User: What is the target, and where does the binder sit?

Model: It is a YokE-like PH domain-containing protein from Marinilactibacillus. A 74-residue helical minibinder lies against a site made of strands and loops, mostly nonpolar with a few charges. All structures and binding changes here are computed from predicted interfaces, not measured.

User: The target sequence is: MKIAITKSALEEAKEKYGNFQAVSGYVEEDKKFFLPLPKYYIVVVDRNNLTLSQLDIKLDEKSVEVISLKNIKSIKVTGRNIRRVSIITKNKTIKLIIKPRVIGIKEYQRKLISKLESLSK

The starting binder is: SKEEAEALMERMFREFVRRVRNPTEKQIEDYKNYALFQAAMEFGIEEEGEEEAKRFARRVLEEYLRLQAQQQQQ

Here is the predicted structure of the unmutated complex.
Amino acid sequence: MKIAITKSALEEAKEKYGNFQAVSGYVEEDKKFFLPLPKYYIVVVDRNNLTLSQLDIKLDEKSVEVISLKNIKSIKVTGRNIRRVSIITKNKTIKLIIKPRVIGIKEYQRKLISKLESLSK
Amino acid sequence: SKEEAEALMERMFREFVRRVRNPTEKQIEDYKNYALFQAAMEFGIEEEGEEEAKRFARRVLEEYLRLQAQQQQQ
């Protein structure tokens, strides 16, 4: 059983869902109430798409949602340490948390935050 | 460290037990695994220590559930 998100898992997701210049990282659903448990994802962002690979409790892929960047009305990134991300699409608002310090994948989290900030204009 | 990971899980279990009335077996198992995952992500859990960490999580969460059930009957 996997117990943590690994560098290898993030690279595999980039290969599966991203193009050559994709970034990937770990995110959680931004919720006020802790039950039901927050959804958590490996996210892959490339030139055209933001892909959310939802993980189950065993850290295996449960579902995949692909969001074209053209369909995103806005991305807002706030916070100093933990980043809160609000993605507004035509149909819904997606609220995520990105923790910058995760054992073994800190650089991936940093690059993901930077990428989303670059898109937040 | 192991101590920090255990402290995090213990805090999470207290909060779960305080806020969730009559949790199902599935909710208990899912939350236990979620706490293990969070502790591993934040502090790391070595491969050799994974089974010990799982036993700790089960033992501590079950104890908190027992204590809460006793308080609700009073």

The first round changes binder Arg19 to His, Tyr31 to Leu and Met41 to Gly. What happens?

Model: Arg19 and Tyr31 touch target Phe34, and Tyr31 also Leu37. Met41 lies against target Ala4, Ile5, Tyr26 and Val102, with a backbone hydrogen bond to Ile103. Predicted affinity is far lower, and no reliable complex emerges. Two packing patches are probably weakened together.

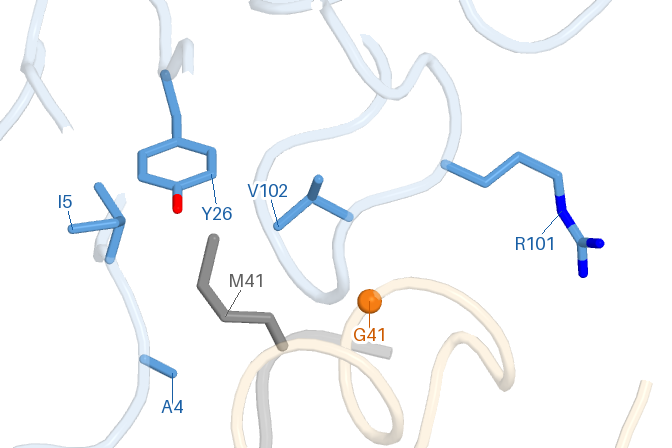
Met41 to Gly near target Tyr26 and Val102, with the old side chain gray, the new residue orange and target residues blue. Dashes in these pictures mark polar contacts in a single prediction; the discussion ignores those that don't recur across predictions.

User: What about Glu15 to Gln, Phe16 to Ala, Met41 to Leu and Phe43 to Asn?

Model: Phe16 rests on target Phe34, which Glu15 grazes; Met41 covers the Tyr26 patch, and Phe43 brushes Ile103. The calculation strongly disfavors the set and cannot place the binder with confidence. Lost nonpolar surface may be responsible.

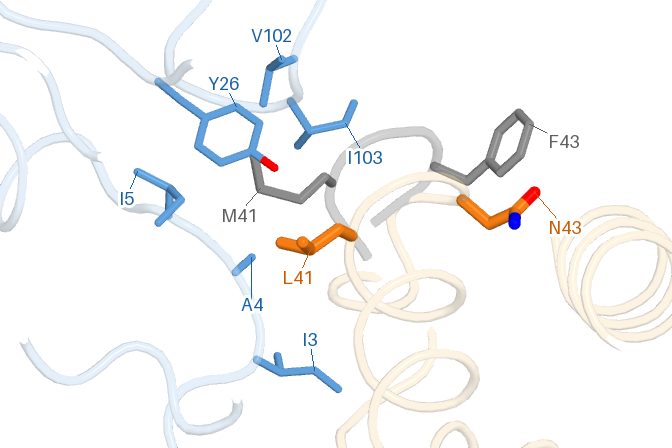
Met41 to Leu and Phe43 to Asn, overlaid on the earlier pose near target Tyr26 and Ile103.

User: And Glu15 to Gln, Phe37 to Gln and Phe43 to Leu?

Model: Glu15 and Phe43 are peripheral, but Phe37 contacts target Ile5, Tyr26, Tyr40 and Leu59. This is expected to be a much weaker binder. Its pose is uncertain, though polar glutamine plausibly suits that hydrophobic patch poorly.

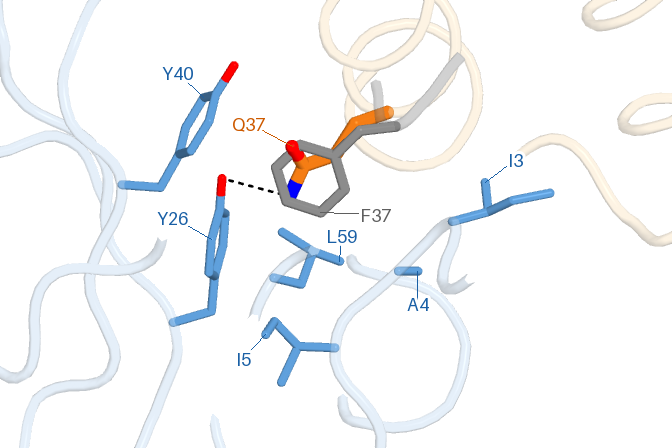
Phe37 to Gln among target Ile5, Tyr26, Tyr40 and Leu59.

User: Next come Glu15 to Asn, Gln38 to Met, Phe43 to Ala and Ile45 to Val.

Model: Gln38 hydrogen-bonds to target Glu28 and Lys99, while the others only skim the surface. The mutations are predicted to be highly deleterious, leaving no dependable pose. Methionine cannot replace those bonds, which may contribute.

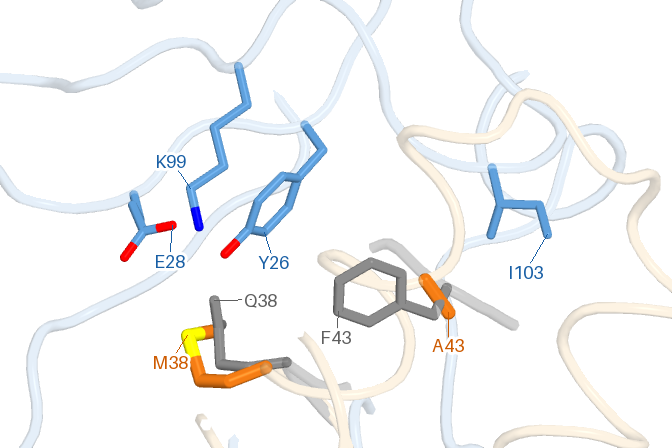
Gln38 to Met and Phe43 to Ala near target Glu28, Lys99 and Ile103.

User: What does Glu50 to Val do alone?

Model: Glu50, in the third helix, leans on target Ile3. The mutation is predicted to be beneficial and enters the working design. Valine keeps that contact, binder Glu15 settles against target Phe34, and binder Tyr34 hydrogen-bonds to target Glu28. The isoleucine likely prefers a nonpolar neighbor to a carboxylate.

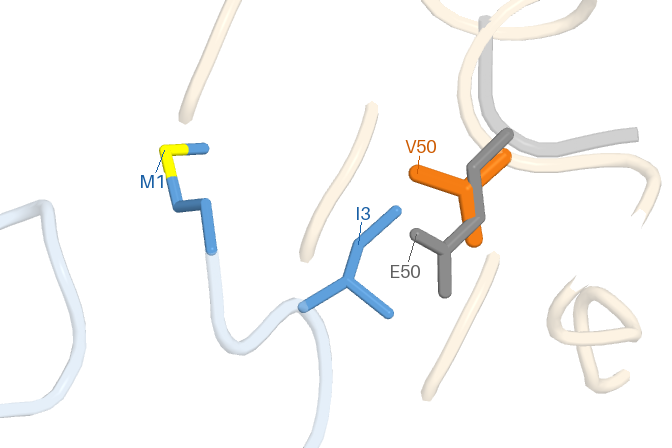
Glu50 to Val beside target Met1 and Ile3.

User: From there, how does Phe37 to Tyr fare?

Model: Phe37, in the second helix, occupies the patch around target Tyr26 and Leu59. Predicted affinity is lower. Tyrosine keeps target Leu59, reaches Ile3 and Ile57, and hydrogen-bonds to the Ile57 backbone, but leaves Ile5, Tyr26 and Tyr40. The hydroxyl seems to redirect the ring at a cost the new bond does not repay.

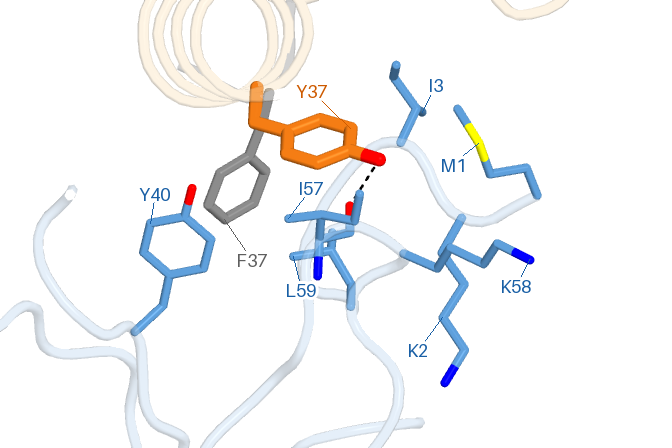
Phe37 to Tyr near target Ile3, Ile57 and Leu59.

User: And Phe37 to Gly?

Model: The same ring contacts are at stake, and the calculation disfavors the mutation. Glycine hardly reaches target Ile3, probably leaving the patch uncovered, and may also loosen the helix.

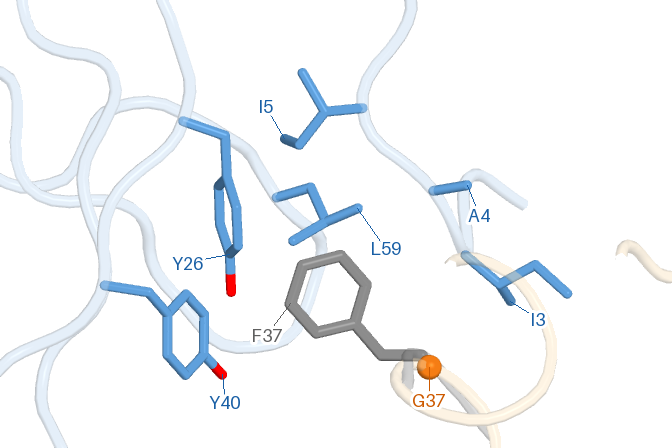
Phe37 to Gly facing target Ile3, Tyr26 and Leu59.

User: How about Leu36 to Ile, Phe37 to Asn and Gln38 to Glu?

Model: Leu36 touches target Ile3, Phe37 fills its patch, and Gln38 bonds to Glu28 and Lys99. A weaker binder is expected. Asn37 hydrogen-bonds to the target's Ile57 backbone, and Glu38 forms a salt bridge with Lys99 but sits near Glu28, which loses its bond to binder Tyr34. Repulsion and thinner packing may outweigh the gains.

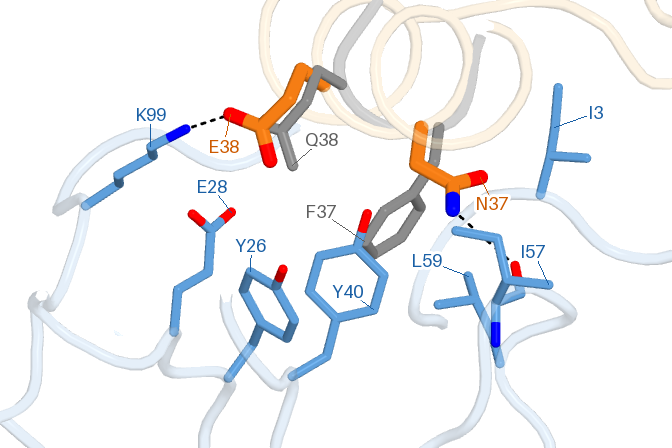
Phe37 to Asn and Gln38 to Glu near target Glu28, Ile57 and Lys99.

User: What of Ile45 to Val?

Model: This loop residue only grazes target Ile3. The mutation is predicted to be deleterious. Valine actually makes fuller contact with Ile3, so the contacts do not explain the result.

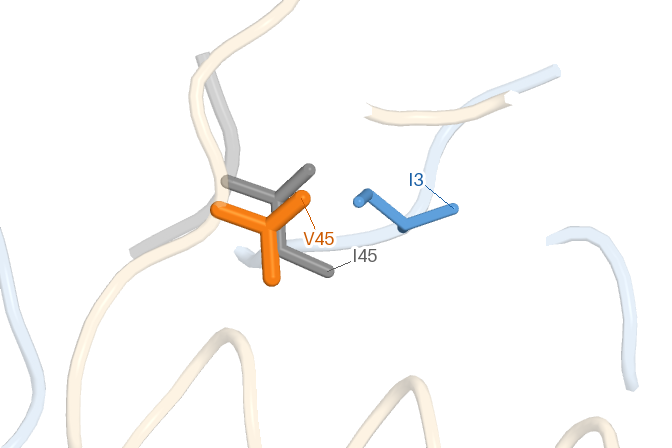
Ile45 to Val beside target Ile3.

User: The next round has Asn33 to Tyr, Gln38 to Lys and Lys54 to Glu.

Model: Asn33 touches target Ile57, Gln38 bonds to Glu28 and Lys99, and Lys54 brushes Met1. Predicted affinity is higher, and all three join the working design. Tyr33 spans target Ile57 and Met1, Glu54 also meets Met1, and Lys38 forms a salt bridge with Glu28 despite nearby Lys99. Binder Tyr34 loses its Glu28 bond. Added packing and charge pairing could both help, but neither is isolated.

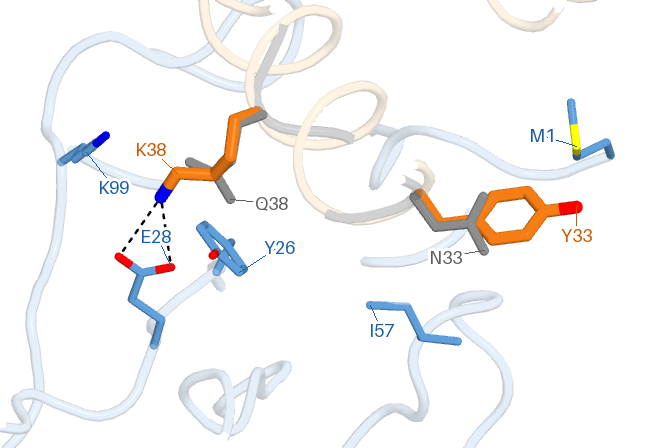
Gln38 to Lys and Asn33 to Tyr near target Met1, Glu28, Ile57 and Lys99.

User: Then Arg19 to Lys, Leu36 to Tyr, Ala40 to Gly and Glu54 to Asp?

Model: Arg19 meets target Phe34, Ala40 and more faintly Leu36 meet Ile3, and Glu54 meets Met1. The set is strongly disfavored by the calculation, with no trustworthy pose. A bulky ring and a flexible glycine might upset the helix facing Ile3.

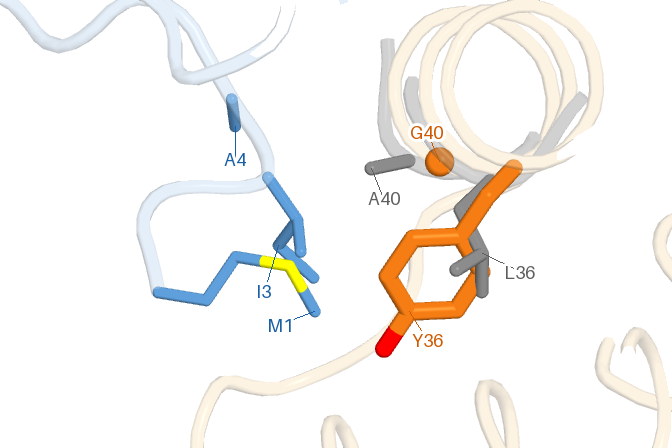
Ala40 to Gly and Leu36 to Tyr near target Met1, Ile3 and Ala4.

User: What about Glu15 to Met, Asp30 to Leu, Phe37 to Leu and Glu42 to Val?

Model: Glu15 touches target Phe34 and Phe37 its patch, now including Ala4. Asp30 skims target Leu37 and Ile57, and Glu42 skims Lys99 and Ile103. Predicted affinity falls sharply, and the placement is unresolved. Replacing three acids with nonpolar groups may matter as much as losing the ring.

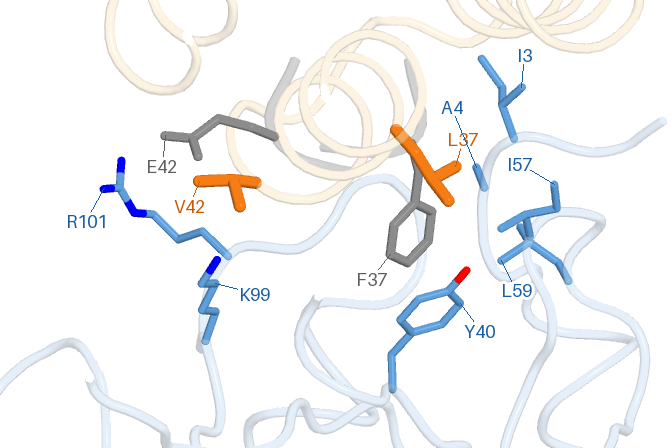
Phe37 to Leu and Glu42 to Val near target Tyr40, Leu59 and Lys99.

User: And Glu15 to Ile, Asp30 to Leu, Lys38 to Ile and Glu42 to Ala?

Model: These are the same three acids, plus the lysine paired with target Glu28. A far weaker binder is expected. No clear pose results, but removing the salt bridge is a plausible contributor.

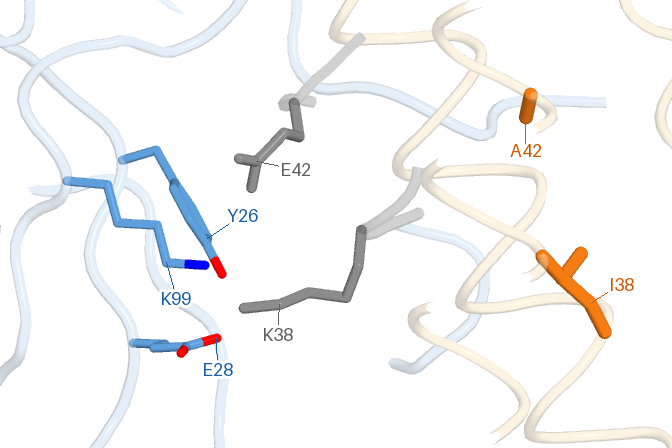
Lys38 to Ile and Glu42 to Ala, overlaid on the earlier pose near target Glu28 and Lys99.

User: Next are Gln27 to Met, Tyr33 to Leu, Leu36 to Tyr and Val50 to Met.

Model: Gln27 grazes target Leu35, Tyr33 contacts Met1 and Ile57, and Val50 rests on Ile3, which Leu36 brushes. The combination is predicted to be very deleterious and has no settled pose. The fit around the target's N-terminus may be disrupted.

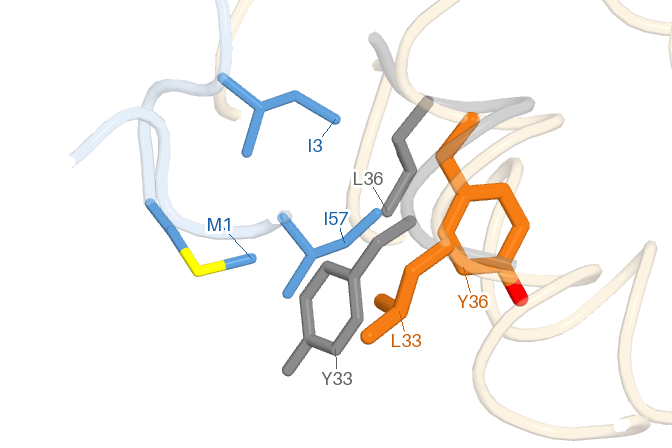
Tyr33 to Leu and Leu36 to Tyr near target Met1, Ile3 and Ile57.

User: How do Phe16 to Ser, Leu36 to Met and Phe37 to Tyr fare?

Model: Phe16 lies by target Phe34 in the starting design, Leu36 borders Ile3, and Phe37 covers its patch. Predicted affinity is much lower, without a credible pose. Tyr37 is already disfavored alone, and serine might additionally weaken the first helix.

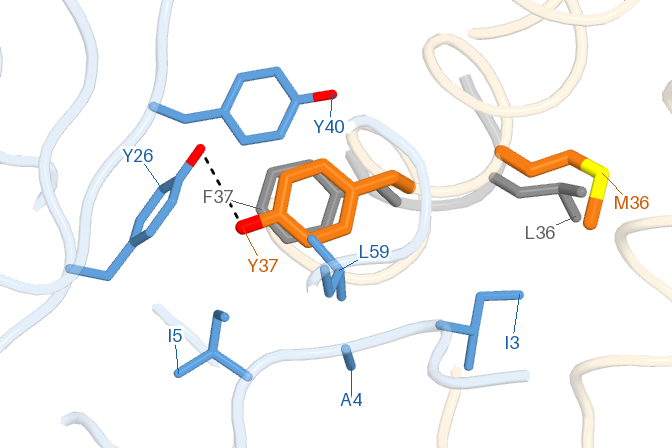
Phe37 to Tyr and Leu36 to Met near target Ile3, Tyr26 and Leu59.

User: What about Asp30 to Tyr, Tyr34 to Val, Leu36 to Val and Glu54 to Tyr?

Model: Tyr34 nestles against target Leu37, Pro38 and Tyr40, Glu54 touches Met1, and the others are marginal. The calculation heavily disfavors this round and finds no convincing arrangement. Losing the Tyr34 ring could hurt, as could two valines, which are poor helix formers.

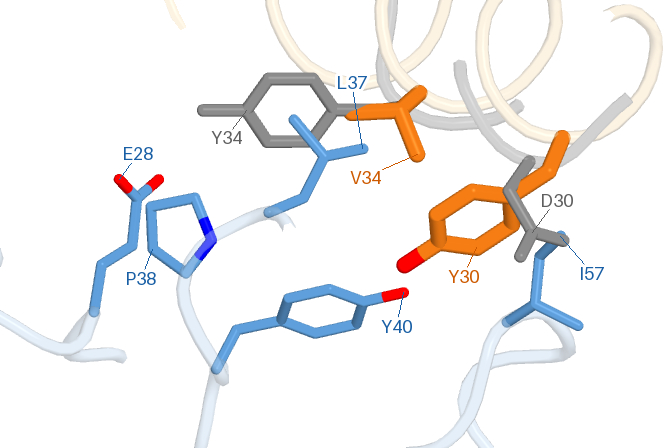
Tyr34 to Val and Asp30 to Tyr near target Leu37, Pro38 and Ile57.

User: And Phe43 to Lys by itself?

Model: Phe43 scarcely reaches target Ile103. The mutation is predicted to be neutral and is not kept. Lysine is equally peripheral, which probably explains the tolerance, although binder Glu42 gains a salt bridge with target Lys99.

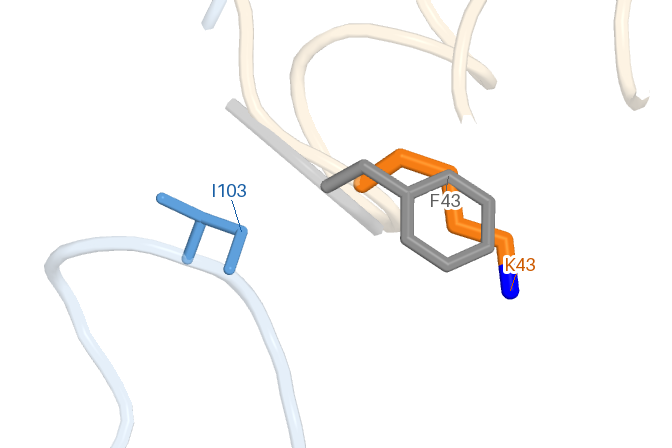
Phe43 to Lys beside target Ile103.

User: Then Tyr33 to Asp, Tyr34 to Ala and Met41 to Arg?

Model: These cover the target's Met1, Pro38 and Tyr26 regions respectively. The variant is expected to bind far more weakly. Its position is undetermined, but stripping two rings and introducing charges likely suits those nonpolar surfaces badly.

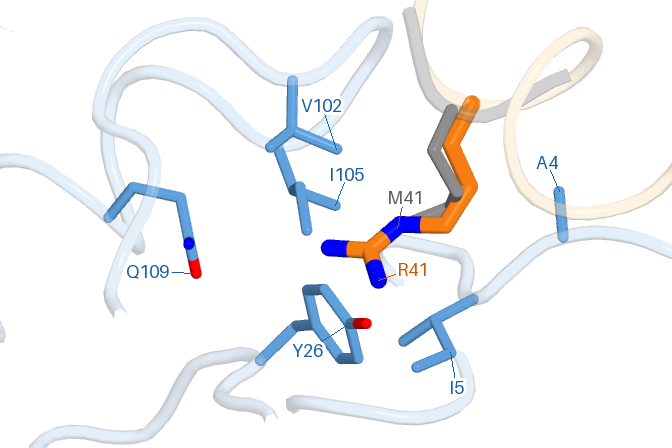
Met41 to Arg, overlaid on the earlier pose near target Ile5, Tyr26 and Val102.

User: What about Phe37 to Val, Ala40 to Ser, Glu42 to Asp and Gln70 to Ala?

Model: Phe37 fills its patch, Ala40 touches target Ile3, Glu42 skims Lys99 and Ile103, and Gln70 has no consistent partner. The calculation favors the set, which enters the working design. Val37 contacts target Ile3 and Leu59, Ser40 hydrogen-bonds to the Ile3 backbone, and Asp42 pairs with Lys99. Binder Tyr33 gains a bond to the target's Lys2 backbone, while binder Met41 leaves Ala4 and Ile5. The smaller valine may let the target's N-terminus settle differently, though no single mutation can be credited.

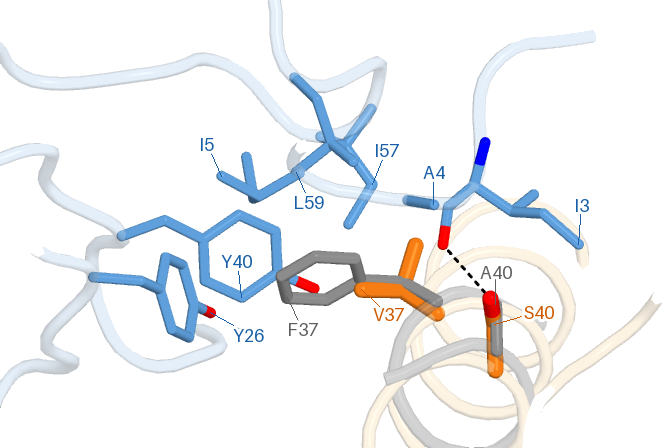
Phe37 to Val and Ala40 to Ser near target Ile3, Tyr26 and Leu59.

User: Which design is best overall?

Model: This one, with far higher predicted affinity than the start. It carries Tyr33, Val37, Lys38, Ser40, Asp42, Val50, Glu54 and Ala70.

Its sequence is: SKEEAEALMERMFREFVRRVRNPTEKQIEDYKYYALVKASMDFGIEEEGVEEAERFARRVLEEYLRLQAAQQQQ

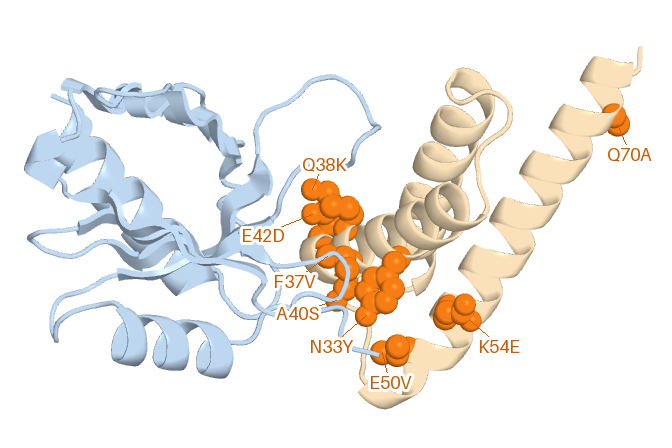
The final complex, with the target pale blue, the binder pale orange and side chains differing from the start as orange spheres.

User: So what does this target want from a binder?

Model: The predictions favor an interface carried by the second helix. Around the target's N-terminus, they favor nonpolar Val50 against Ile3, the only gain isolated by a single mutation, along with Ile45, Glu54, and the side chains of Tyr33 and Ser40 bonding to target backbone. Binder position 37 appears to want a nonpolar group: phenylalanine beats tyrosine and glycine, and valine works with its accompanying mutations.

Binder Tyr31 and Tyr34 supply rings for the loop around target Leu37, and Met41 covers target Tyr26 and Val102. Binder Lys38 and Asp42 complement target Glu28 and Lys99, while position 43 tolerates lysine.

The predictions disfavor shortening Ile45 to valine. They also disfavor combinations that shrink Tyr34, replace Met41, put tyrosine at 36, or make position 38 acidic or nonpolar, though those individual effects remain inferences.